Side-chain swaps in a minibinder against a Cyanophyceae glycosyltransferase

Our target is a glycosyltransferase from Cyanophyceae, or possibly one domain of it: MKDSAAAADANEAAVVFMPDMRKSNPYQARLAEALMKQGIAVAIKNYPPLFGLFFRQQNIYSSAVIIHLHWLDGLIGRAVYAHSGLRFKTWHALVAIDLYIFRLRGGRLFWTVHNLISHECPNPSREKKMRRLIASYAEGIHFHSHSAVLRAEQAYSIRLQRKAIVAAHASYHDDYPRDESRSESLAVEAGIKPNNFTFLFFGNLRRYKGLEDLVAAFSQLSGSHYRLLVAGAPFPGSSVDWLKDASGKDPRIRLRIGYVCDLDVAALFTVSDVLVAPYIATLSSGVVSLGLTFGIPMVLPEAARIYDLPGEAGAEYFAPGQLPEALARVEKRDLSLMQACNAKLGQSLTWKSMAETIAMAYQRGRSEH

We start from this 76-residue minibinder: MKYSFDPFDNEVLYEFDDEELFNGNYEGAQAIDHRRLKAFFRLVDRFDAEGVDDFEGFEIILPKLLAIIDALFKAQ

Every structure and binding effect here is a computed prediction, and nothing has been measured.

If we edit the binder by Asp54→Glu, it is predicted to bind the target more strongly. Position 54 sits in the binder's third helix, where aspartate rests against the target's Gly85 and Lys89. Glutamate keeps those contacts, reaches target Leu86 and forms a salt bridge with Lys89. The charge is unchanged, so the likely advantage is reach: an extra methylene lets the carboxylate meet the lysine. This variant becomes our baseline, the best design so far, on which the next swap is made.

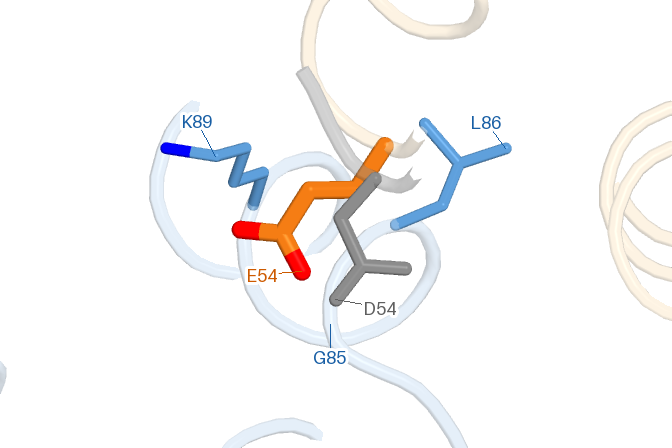
Asp54→Glu beside target Gly85, Leu86 and Lys89, with the old side chain in gray, the new one in orange and target residues in blue. Throughout, dashed lines are the polar contacts of just the one model drawn; the text follows the consensus of the predictions, so the two can differ.

For Phe40→Leu, the direction of predicted binding is sharply upward. In the binder's second helix, Phe40 lies against target Thr90, which the smaller leucine only grazes. The gains appear elsewhere: binder Val44 now meets Thr90, and binder Leu65 meets target Ala93 and Ile97, although some other contacts drop away. One reading is that the bulky ring keeps the binder's helices from settling against the target. We carry Leu40 forward.

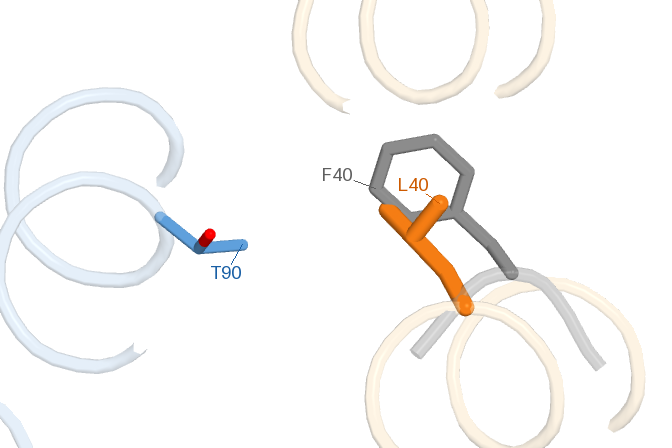
Phe40→Leu beside target Thr90.

Introduce Val44→Glu and what you get is a large decline in predicted binding. This second-helix valine touches target Leu86, Arg87 and Thr90. Glutamate keeps them all, adding a salt bridge to Arg87 and a hydrogen bond to Thr90, which sounds attractive. But binder Phe41 loses Thr90, binder Glu54 loses Leu86, and binder Asp48 loses its hydrogen bond to target Ser84. Probably the cost of stripping water from a charge and disturbing its neighbors outweighs the new bonds. The baseline keeps valine.

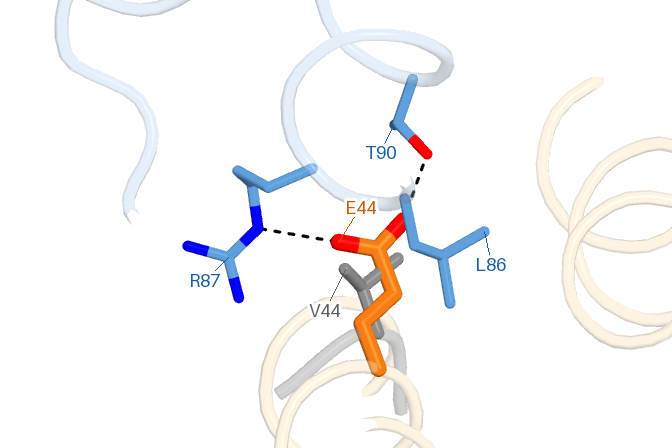
Val44→Glu among target Leu86, Arg87 and Thr90.

In terms of predicted binding, Phe41→Leu is a step backward from the baseline. From the second helix, the ring spans target Arg87, Thr90 and Trp91, whereas leucine reaches only Trp91. So the swap that helps at position 40 hurts next door, apparently because here the broad aromatic surface is put to use. Phe41 stays.

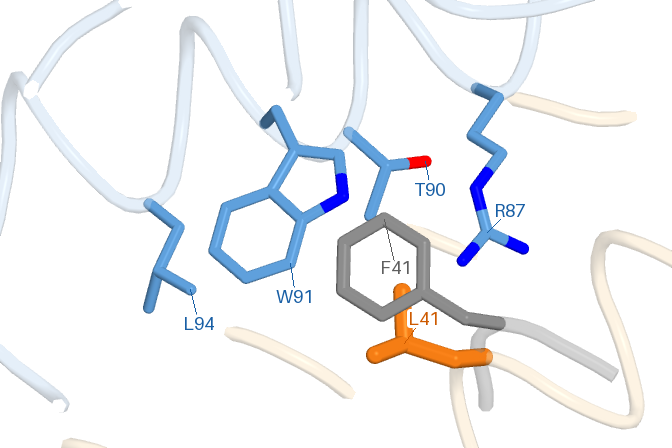
Phe41→Leu with target Arg87, Thr90, Trp91 and Leu94.

If we make Asp33→Leu + Leu72→Tyr, the binder is expected to hold the target more tightly. Asp33, in the second helix, has no consistent partner in the baseline, and Leu72, in the third, only brushes target Arg56. Both replacements lie against target Phe55, a natural partner for nonpolar and aromatic side chains. The binder also shifts on the target, rearranging the contacts of its N-terminal loop, so we cannot credit either swap alone. Both enter the baseline.

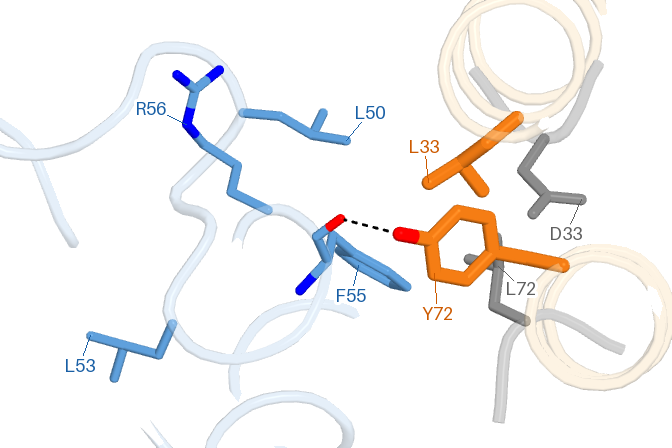
Asp33→Leu + Leu72→Tyr with target Leu50, Leu53, Phe55 and Arg56.

For Phe8→His, predicted binding moves in no clear direction. In the N-terminal loop, Phe8 contacts target His119, Arg206, Tyr279 and Ala281. With histidine the binder repositions, and the new ring merely skims target Trp71, His114, Asn115 and Thr282. That so much can change to so little effect suggests that this stretch of loop is a weak anchor. We keep the baseline.

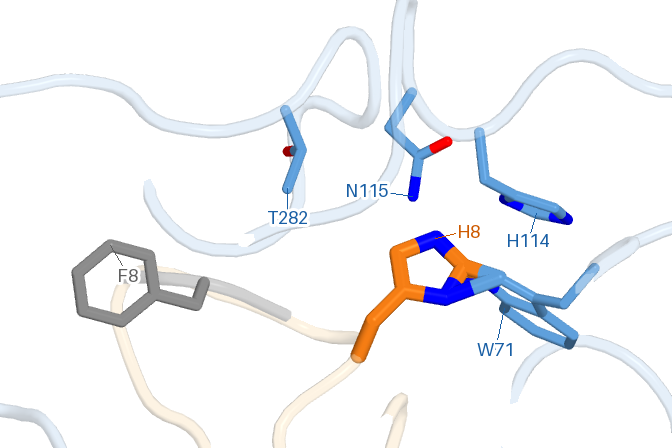
Phe8→His near target Trp71, His114, Asn115 and Thr282, with the old binder superimposed on the new pose.

Introduce His34→Met + Leu62→Tyr + Phe73→Leu and you get an improvement in modelled binding. In the second helix, Met34 keeps histidine's contact with target Leu50 and adds target Phe54. In the third, Tyr62 rests on target Ala93, which leucine hardly reaches, while Leu73 keeps target Ile101 and gives up Phe54. The binder shifts again, and its Tyr26 meets target Pro49 and Phe54. A better overall fit to this nonpolar surface is plausible, but the individual contributions are unresolved. All three swaps go forward.

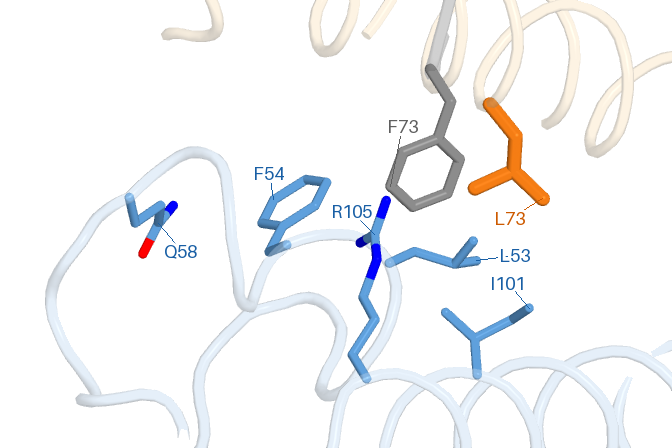
Phe73→Leu with target Leu53, Phe54, Gln58, Ile101 and Arg105.

In terms of computed binding, Phe16→Arg is neither a gain nor a loss. This loop phenylalanine lies across target Asp73, Gly77, Arg78 and Tyr81. Arginine trades that packing for a salt bridge with Asp73, but also brings its positive charge close to Arg78. The attraction may roughly offset the repulsion and the lost packing. Phe16 remains.

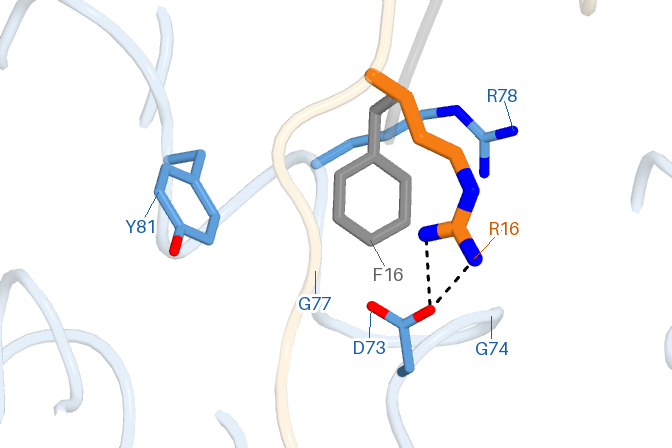
Phe16→Arg with target Asp73, Gly74, Gly77, Arg78 and Tyr81.

If we apply Leu21→Phe + Gln30→Asn + Gly57→Ala, the variant is predicted to bind about as strongly as the baseline. In the first helix, Phe21 adds target Leu50 and Trp91 to leucine's partners, Pro49 and Arg78. In the second, Asn30 stays on target Phe54 and hydrogen-bonds to target Gln57, which glutamine simply touches. In the third, Ala57 firms up a faint contact with target Leu86, while binder Phe58 loses target Ala93. The contacts do not clearly explain why these additions bring no gain, and none of the swaps is kept.

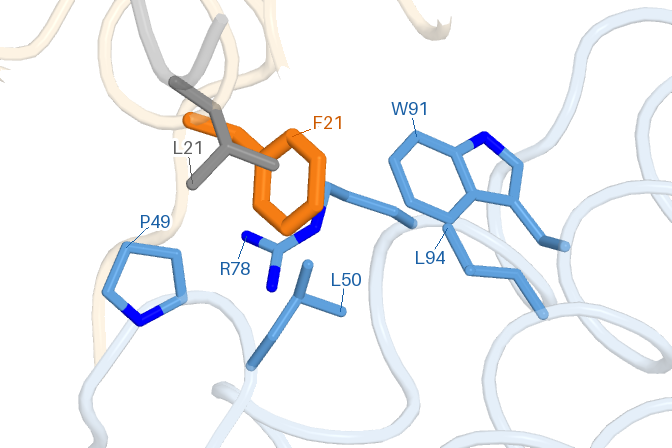
Leu21→Phe with target Pro49, Leu50, Arg78, Trp91 and Leu94.

For Phe8→Tyr, the prediction for binding is essentially flat. In the current baseline, this loop residue makes only glancing contact with target His119, Tyr208 and Tyr279, and tyrosine finds no lasting partner. As with histidine, little seems to depend on which ring sits here. The baseline stands.

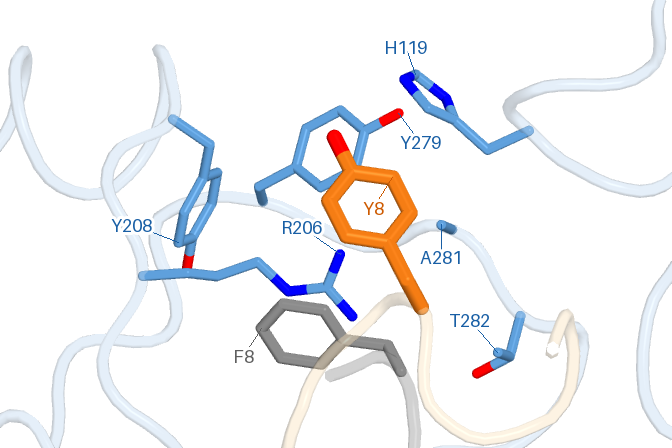
Phe8→Tyr with target His119, Arg206, Tyr208 and Tyr279.

Introduce Tyr14→Phe + Leu33→Phe + Ile61→Val and you get no real shift in predicted binding. Without its hydroxyl, loop residue 14 keeps target Asp73 but loses Gly74. Phe33 retains target Leu50 and adds Phe54. In the third helix, the shorter Val61 still touches target Leu86 and Thr90, though binder Leu65 loses target Ile97. These conservative swaps may each matter little, or their effects may cancel. We leave them behind.

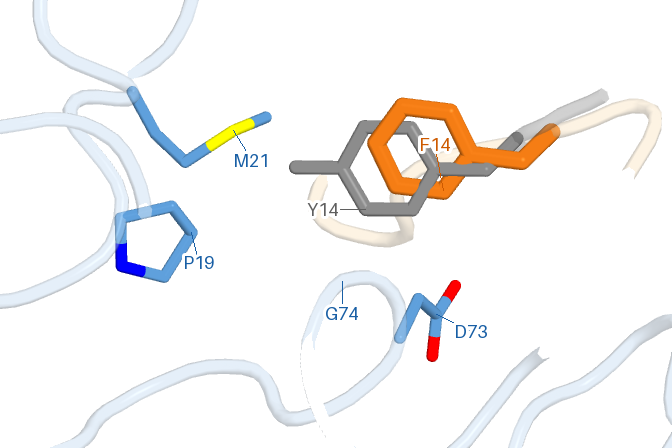
Tyr14→Phe with target Pro19, Met21, Asp73 and Gly74.

As far as modelled binding goes, Tyr72→His is about level with the baseline. Tyrosine now leans on target Leu53 and hydrogen-bonds to its backbone. Histidine preserves the hydrogen bond without the packing, which suggests that this particular packing is dispensable. We stay with Tyr72.

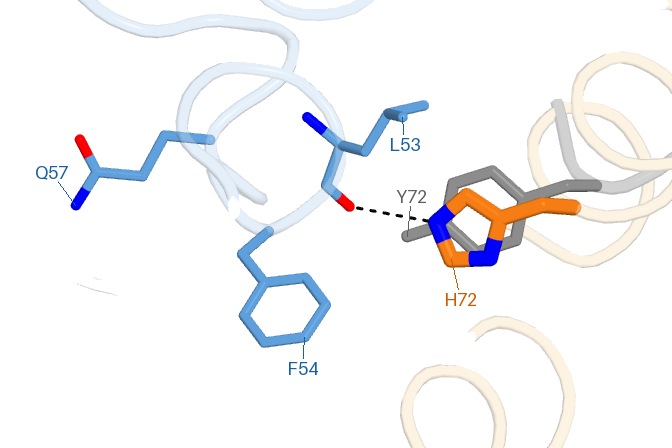
Tyr72→His with target Leu53, Phe54 and Gln57.

If we make Asp45→Asn + Ile61→Thr + Ile69→Leu, the binder is predicted to bind much less strongly. In the second helix, Asp45 has a salt bridge with target Arg87 and a hydrogen bond to target His83, whereas neutral asparagine only hydrogen-bonds to Arg87. Polar Thr61 loses isoleucine's hold on target Leu86 and Thr90, which the similarly sized valine retains. Farther along the third helix, Leu69 keeps target Ile97 but loses Leu53. Binder Phe41 also slips off Arg87. Lost charge pairing and lost nonpolar packing could both contribute, and we cannot divide the blame. The baseline is unchanged.

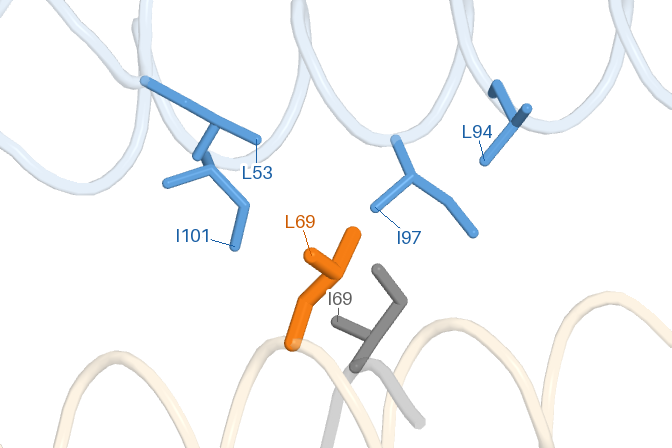
Ile69→Leu with target Leu53, Leu94, Ile97 and Ile101.

The best design overall therefore carries Asp33→Leu + His34→Met + Phe40→Leu + Asp54→Glu + Leu62→Tyr + Leu72→Tyr + Phe73→Leu. Its predicted binding is far better than that of the start, and its interface is modelled with confidence.

Here is its sequence: MKYSFDPFDNEVLYEFDDEELFNGNYEGAQAILMRRLKALFRLVDRFDAEGVDEFEGFEIIYPKLLAIIDAYLKAQ

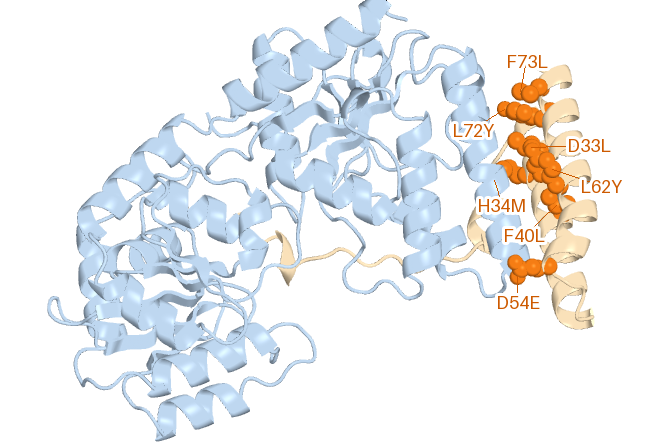
The whole final complex, with the target in pale blue, the binder in pale orange and the side chains that differ from the start as orange spheres.

So what does this target want from a binder? The predictions favor a close nonpolar fit along the target's helical surface from Leu86 to Ile101. On the binder, the clearest preferences are for a broad aromatic ring at 41, a compact nonpolar residue at 44 and leucine rather than phenylalanine at 40. Binder Phe58, Ile61, Leu65 and Ile69 extend that face in the model. Acidic residues suit its edge: Glu54 reaches target Lys89, and Asp45 pairs with target Arg87, though the value of Asp45 is never tested alone.

The predictions also favor covering the target's Leu50, Leu53 and Phe54 with binder Leu33, Met34 and Tyr72, alongside Tyr62 on target Ala93 and Leu73 on target Ile101. Those gains come from grouped swaps, and histidine does about as well at 72. The swaps tried at binder loop positions 8, 14 and 16 make little difference. What the predictions warn against is placing a charge like glutamate's at 44, even with a salt bridge on offer, trimming the ring at 41, or weakening the charge pair at 45 together with the packing at 61 and 69.